# Redesigning a minibinder for a WYL domain-containing protein

Our target is a WYL domain-containing protein from Thermoleophilia.

Target sequence: MTVHAPAETVRGRIPVTWGSVEPIDSERCEYRTGDDDLDWLALRVAMLDADFDVHEPPELLDRLRALAGRVARAVDVE

Starting minibinder: PPSEEDRRRVVRRGSEIAERAARELREIAREYRGEEAREKLFKAHHRSFMEFERLMEENPDFKSDVIAAAEAAVVVYLVLLAKQ

Here is the predicted structure of the unmutated complex.
């Protein structure tokens, strides 16, 4: 997935054991993981506190969409 | 083979982690604002997330139960982060 933050910023937010972070340019990086547990991966990605683009798999997008819906409803009810 | 007694223990432990995490995050959101709050919220949430990961590693038969507890903590974290 592509993260819209410098690689150094992202590496400071996630442990090295969660995958690899490689710079694309000074403002973006590529985060890669071999983790097959998509429910857990969605929760990890939520920690990034940066904009990101998920390219695959479609199931991860569905998990993130569900999580975003829960957060949005919790904030809106406030 | 996984037992119901072991599942109840894991679920209780996950709930305890999530409740403590929620208390810590709410305390931070009351005391701090802006970027300082974001940094402190992240550090506290990260510590709790590592506890969930350890619990899941120690109890692989009950991974889904641990993930459910962790999600509750993530929702609290994201709600408080959004209010900063």

Every structure and every change in binding we discuss is a computer prediction, with nothing measured at the bench.

## Round 1: Y77K

Should Y77K be adopted, the target is predicted to be held about equally tightly. Tyr77, on the binder's third helix, rests against the target's Met47. Lysine only grazes that methionine, and the binder's Phe42 loses touch with it too, so these contacts seem dispensable here. The starting design remains our best so far, the incumbent.

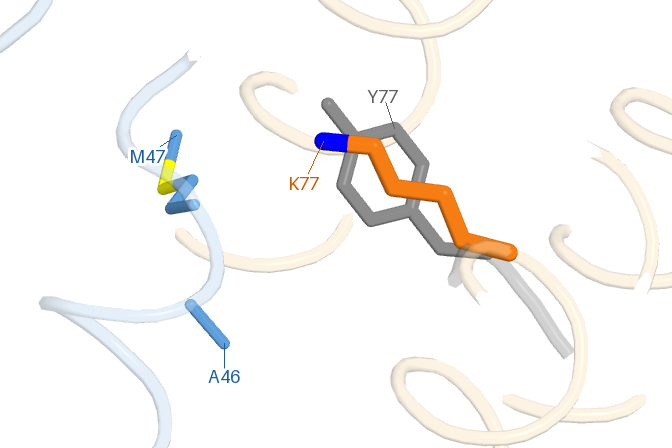
Y77K beside the target's Ala46 and Met47, with the old side chain in gray, the new one in orange and target residues in blue. Throughout, dashed lines are the polar contacts of just the one model drawn; only those that persist from model to model count as bonds in the text.

## Round 2: H46L

We set the H46L variant against the incumbent, and its computed binding is superior. On helix 2, histidine meets only the target's Met47, whereas leucine also reaches Pro15 and Trp18. A nonpolar side chain probably suits this greasy patch better. The binder's Tyr77 also gains a hydrogen bond to the backbone of target Met47. We carry H46L forward.

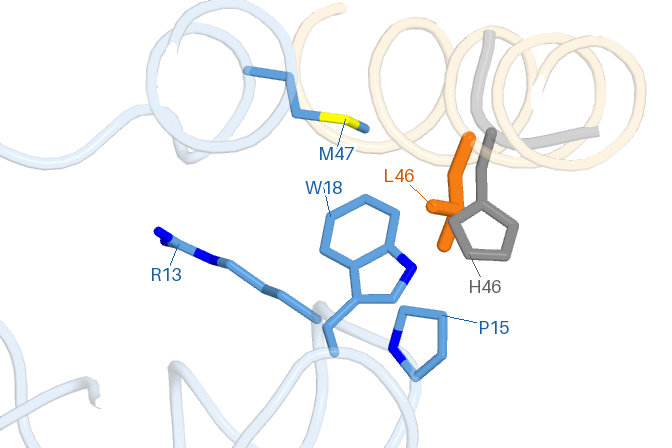
H46L with the target's Arg13, Pro15, Trp18 and Met47.

## Round 3: E71R

The E71R variant is expected to bind more strongly than the incumbent. That may surprise you, because this helix 3 glutamate forms a salt bridge with the target's Arg70, and arginine puts two positive charges together. Both side chains lie against target Leu43 and Arg70. A new contact between binder Val75 and target Val71 may compensate, though the contacts don't fully explain the gain. We keep E71R.

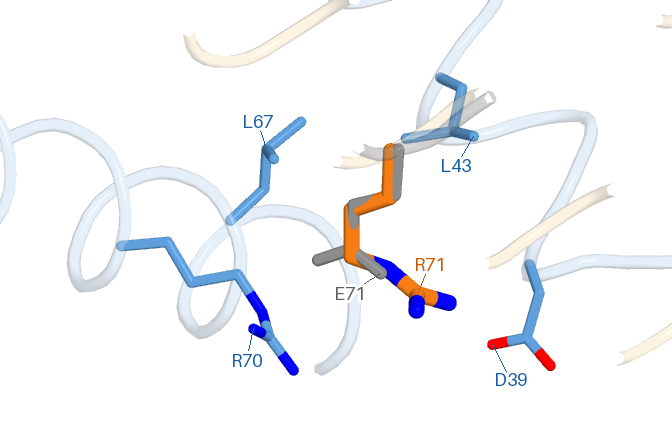
E71R among the target's Asp39, Leu43, Leu67 and Arg70.

## Round 4: R71Y and L81N

Together, R71Y and L81N leave us with a far weaker predicted binder. Tyrosine removes the like-charge pairing and adds a contact with the target's Leu67, but farther along helix 3, asparagine hardly reaches target Asp49, where leucine sat. Binder Met50 also parts from target Trp18, and binder Val75 from target Val71. We can't divide the blame, and neither substitution stays.

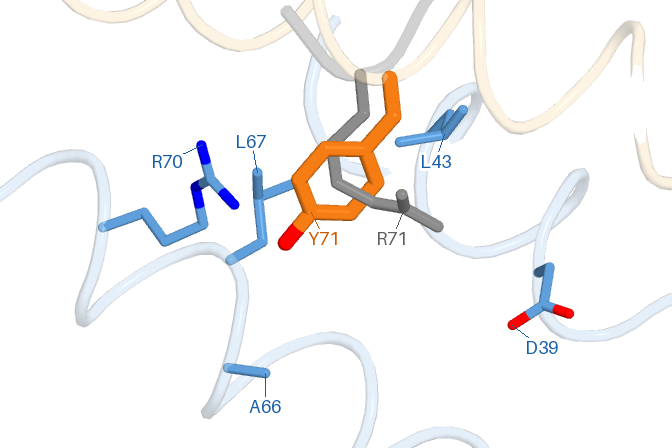
R71Y with the target's Asp39, Leu43, Ala66, Leu67 and Arg70.

## Round 5: R38Q, E53G and V79H

The sequence containing R38Q, E53G and V79H is modelled as binding much more loosely. In the incumbent, Arg38 and Glu53 form salt bridges with the target's Asp49 and Arg44, while Val79 touches target Ala74 and Val75. The variant can't be placed reliably on the target, so we have no new contacts to read. Losing two charges, or putting glycine in a helix, might be responsible. The incumbent stands.

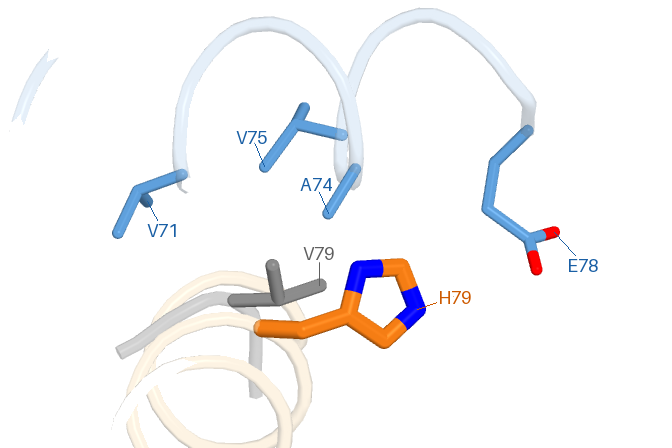
V79H near the target's Val71, Ala74, Val75 and Glu78.

## Round 6: Y77M

The Y77M variant's predicted affinity, compared with the incumbent's, is lower. Methionine still leans on the target's Met47, but it has no hydroxyl to donate a hydrogen bond to that backbone. Binder Met50 also leaves target Pro15 and Trp18. Why was lysine tolerated here earlier? Perhaps because tyrosine's hydrogen bond appeared only with H46L. We retain Tyr77.

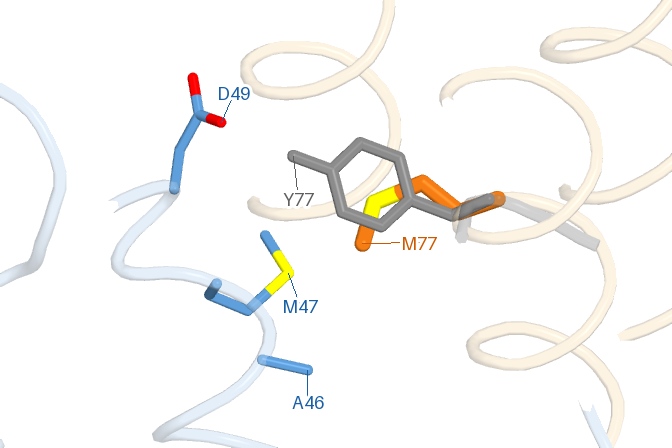
Y77M beside the target's Ala46, Met47 and Asp49.

## Round 7: R71S

Should R71S be adopted, we expect the target to be held more weakly. Serine keeps the contact with target Leu43 and hydrogen bonds to target Arg70, which sounds attractive. But the packing against Arg70 goes, as do the contacts of binder Met50 with target Trp18 and binder Val75 with target Val71. Packing may matter more here than polar pairing, and Arg71 stays.

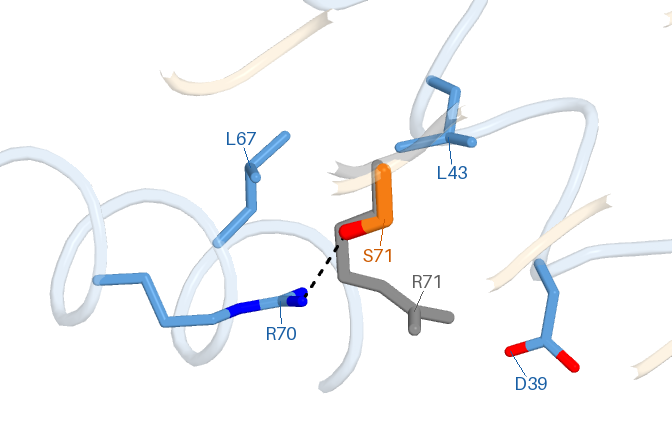
R71S with the target's Asp39, Leu43, Leu67 and Arg70.

## Round 8: R38N

Set against the incumbent, the R38N variant proves inferior in computed binding. Arg38 extends from helix 2 to form a salt bridge with Asp49 in a target loop. Asparagine, shorter and neutral, finds no lasting partner, and binder Val75 slips off target Val71. The lost charge pair is the likely cost, so we keep arginine.

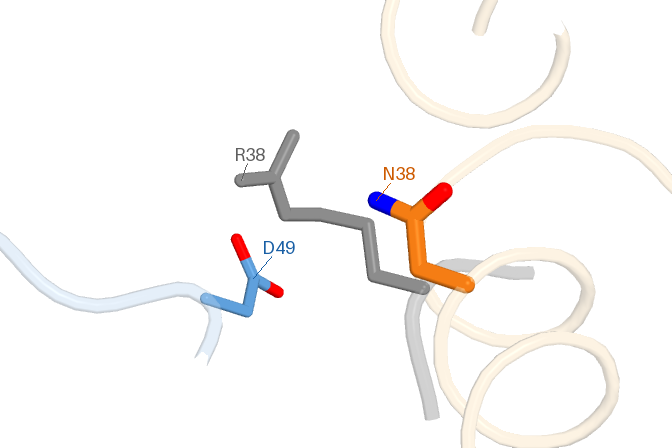
R38N and the target's Asp49.

## Round 9: L78Y and L81K

The variant with L78Y and L81K is predicted to show far weaker binding than the incumbent. Leu78 nestles among the target's Ala46, Leu67 and Val71. Tyrosine gives up Leu67 and hydrogen bonds to the Ala46 backbone, while Lys81 gains a salt bridge with target Asp49. Meanwhile, binder Tyr77 loses its whole grip on target Met47. The bulky ring may be disruptive, but this pair can't establish that. We take neither.

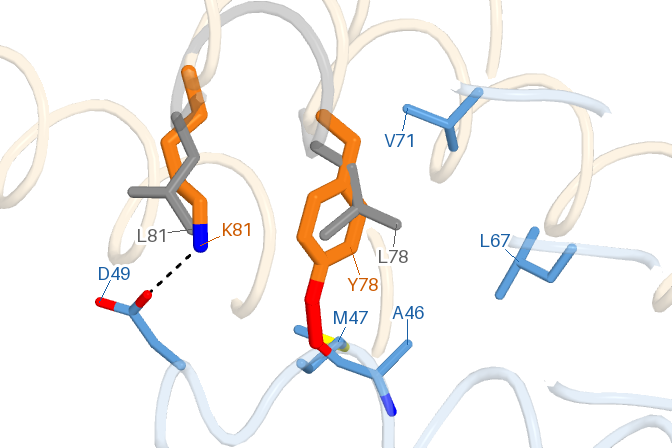
L78Y and L81K with the target's Ala46, Met47, Asp49, Leu67 and Val71.

## Round 10: F49Y, K63A and V79G

F49Y, K63A and V79G leave us, by prediction, with about as good a binder. Tyr49 keeps phenylalanine's target neighbours, Trp18, Trp40, Leu43, Arg44 and Met47, and adds a hydrogen bond to Trp40. Ala63 forfeits a salt bridge with target Asp37, and Gly79 only skims the surface. Gains and losses may cancel, or each may be small. The incumbent is unchanged.

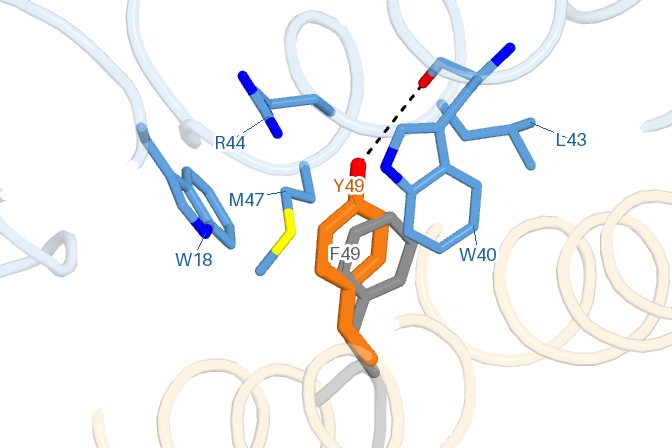
F49Y among the target's Trp18, Trp40, Leu43, Arg44 and Met47.

## Round 11: Y77F

The sequence containing Y77F binds more loosely in the prediction. Here we remove just the hydroxyl. The ring still touches the target's Met47, but the backbone hydrogen bond disappears, as it did with methionine, which supports a role for that bond. Other contacts go too, including the salt bridge from binder Glu53 to target Arg44. Tyrosine stays.

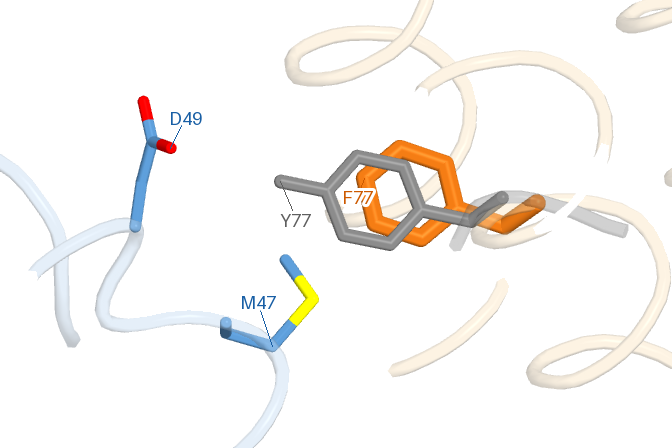
Y77F beside the target's Met47 and Asp49.

## Round 12: F49Y and R71S

With F49Y and R71S, the computed affinity is lower than the incumbent's. Tyr49 holds its place and hydrogen bonds to the backbone of target Leu43. Ser71 again trades packing against target Arg70 for a hydrogen bond. Since R71S alone gives a similar setback, serine is the likelier cause. We keep neither substitution.

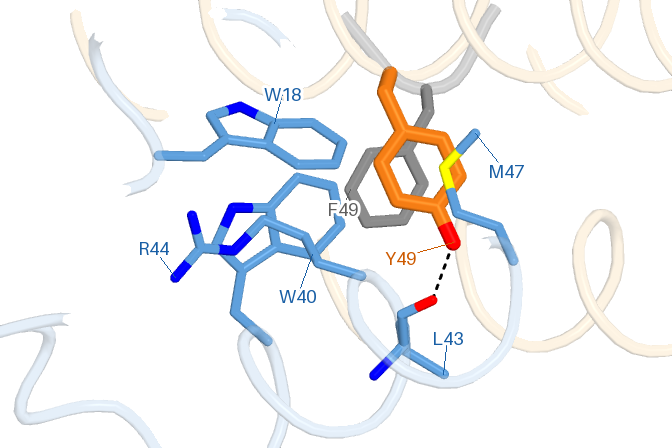
F49Y with the target's Trp18, Trp40, Leu43, Arg44 and Met47.

## Round 13: F49Y

Should F49Y be adopted alone, the modelled hold on the target is about equally tight. The ring keeps the same neighbours and adds hydrogen bonds to target Trp40 and Arg44. Those may only repay the cost of taking a hydroxyl out of water, or offset contacts lost by the binder's Met50 and Val75. We stay with Phe49.

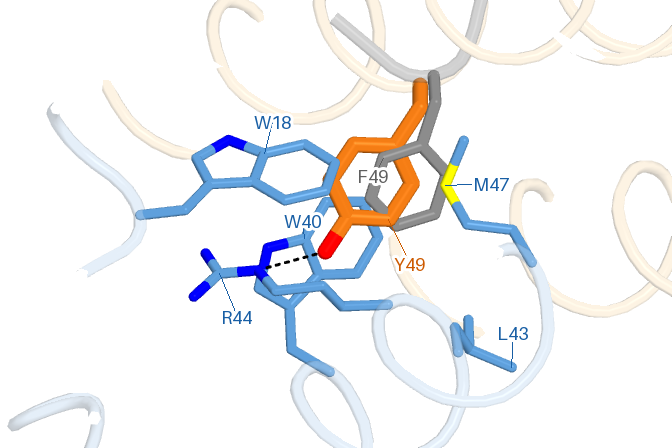
F49Y alongside the target's Trp18, Trp40, Leu43, Arg44 and Met47.

## Round 14: R71K and Y77F

We compare the variant carrying R71K and Y77F with the incumbent, and its predicted binding is far inferior. Lys71 touches target Leu43 but no longer Arg70. Phe77 loses target Met47 and merely brushes Ala46, while binder Leu81 leaves target Asp49. The drop exceeds that of Y77F alone, suggesting that positive charge isn't enough to stand in for arginine. Both substitutions are dropped.

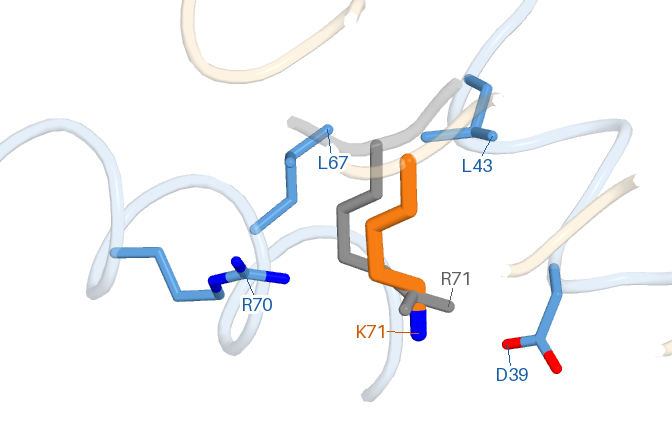
R71K near the target's Asp39, Leu43, Leu67 and Arg70.

## Round 15: S48T

The S48T variant is expected to bind on par with the incumbent. Although this position sits on helix 2 right beside Phe49, neither serine nor threonine makes a persistent contact with the target. The extra methyl group apparently has little to act on, and we leave serine in place.

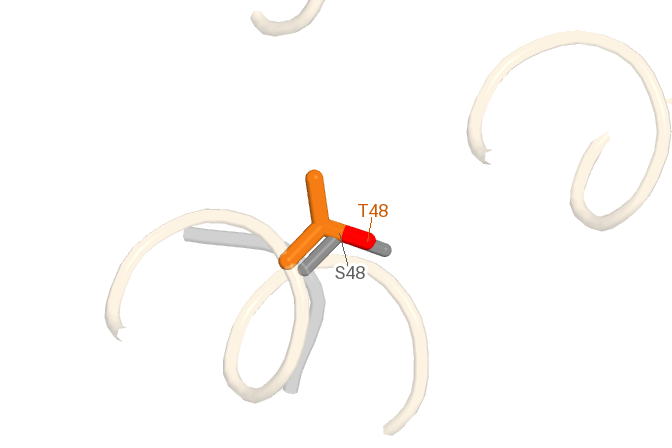
S48T, with no target residue close enough to be drawn.

## Round 16: R71H

R71H leaves the design a weaker binder in the model. Histidine touches the target's Leu43 and Arg70 and even hydrogen bonds to the latter, so its own contacts don't explain the loss. But notice that binder Val75 again separates from target Val71, as in every variant that replaces Arg71. Arginine may help seat this helix, and it stays.

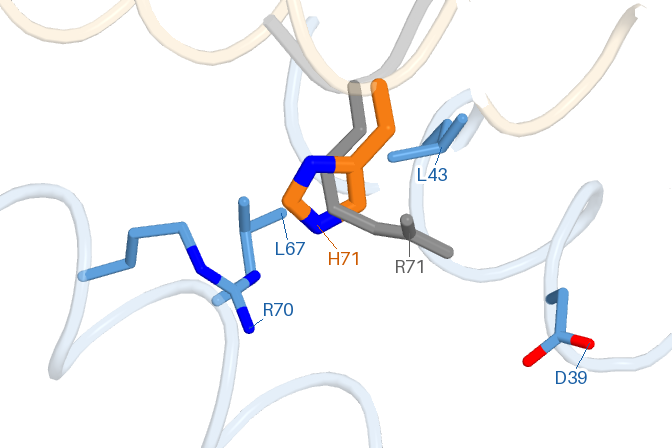
R71H among the target's Asp39, Leu43, Leu67 and Arg70.

## Round 17: H45N and V74I

The sequence containing H45N and V74I is predicted to bind more tightly. On helix 2, Asn45 touches the target's Met47, as histidine did. On helix 3, isoleucine extends valine's reach from target Leu43 to Ala46 and Met47. Binder Glu39 gains a salt bridge with target Arg13, though some packing on target Trp18 and Trp40 goes. Better hydrophobic filling is plausible, but neither substitution is tested alone. Both enter the incumbent.

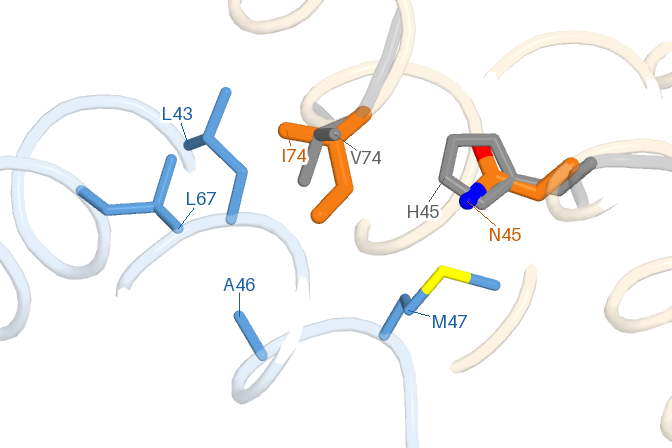
V74I and H45N with the target's Leu43, Ala46, Met47 and Leu67.

## Round 18: F42R, V79A and L81K

With F42R, V79A and L81K, the modelled affinity is higher than the incumbent's. Arg42, on helix 2, gives up target Met47 and Leu48 but stays against Arg13 and hydrogen bonds to its backbone. Ala79 keeps target Ala74 and Val75 and adds Glu78, which also pairs with Arg26 on binder helix 1. Lys81 forms a salt bridge with target Asp49.

Elsewhere, the binder's Arg38 and Glu39 lose their salt bridges, while its Glu53 gains one with target Arg44. The credit belongs to the trio, and all three go forward. Lysine's presence here also points toward L78Y as the trouble in round 9.

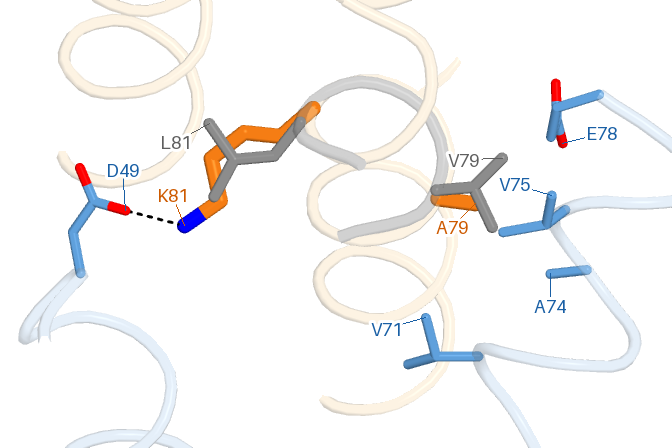
V79A and L81K with the target's Asp49, Val71, Ala74, Val75 and Glu78.

## Round 19: I74F

Should I74F be adopted, the target is predicted to be held far more weakly. Isoleucine now touches target Leu43 and Met47, and phenylalanine adds Ala46. Some contacts appear elsewhere, yet the binder's Phe49, Ala79 and Arg26 lose target Met47, Val75 and Glu78, respectively. The ring is probably too large and shifts the surrounding interface. We keep Ile74.

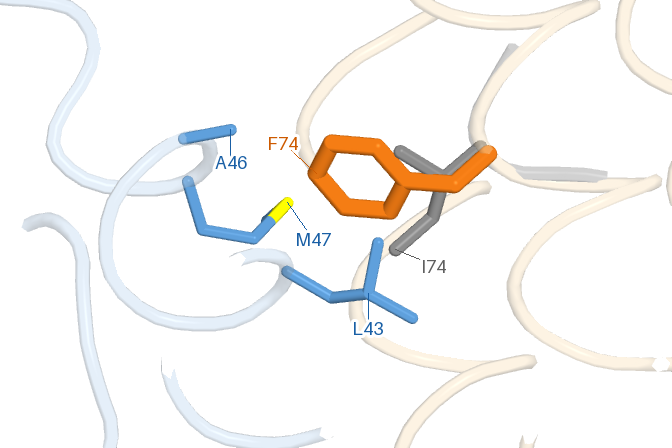
I74F against the target's Leu43, Ala46 and Met47.

## What this target wants

Our best design comes from round 18. It carries F42R, H45N, H46L, E71R, V74I, V79A and L81K, and its predicted binding is far better than the starting design's, with a confidently modelled interface.

Final sequence: PPSEEDRRRVVRRGSEIAERAARELREIAREYRGEEAREKLRKANLRSFMEFERLMEENPDFKSDVIAAARAAIVVYLALKAKQ

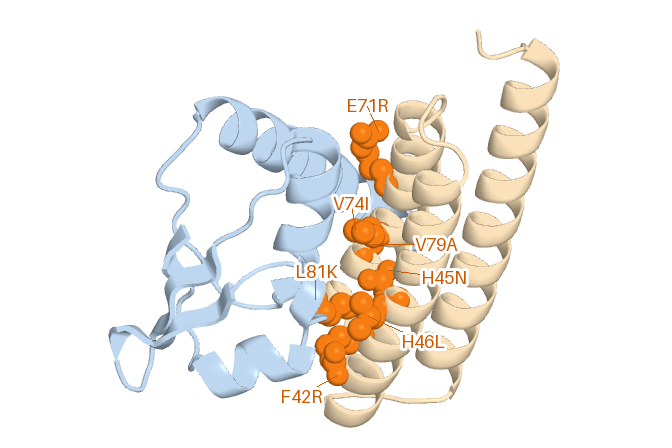
The final complex, with the target pale blue, the binder pale orange and side chains that differ from the start as orange spheres.

So what do the predictions favor? At the centre, they favor nonpolar side chains covering the target's Trp18, Trp40, Leu43 and Met47. On the binder, that means leucine at 46, phenylalanine or tyrosine at 49, and isoleucine at 74, which arrived together with Asn45. Nearby, they favor keeping Leu78 against target Val71. Arginine is preferred at 71 despite the neighbouring positive charge. Tyrosine is preferred at 77 once Leu46 is present, although it makes no steady contact in the final complex.

Around the edge, they favor a positive partner for target Asp49, supplied by binder Arg38 or Lys81, and the combination of Lys81 with Arg42 and a small alanine at 79.

They argue against an aromatic ring at binder position 74, probably also at 78, and against leaving target Asp49 without a charged partner. And they caution us against giving up close packing for an extra hydrogen bond.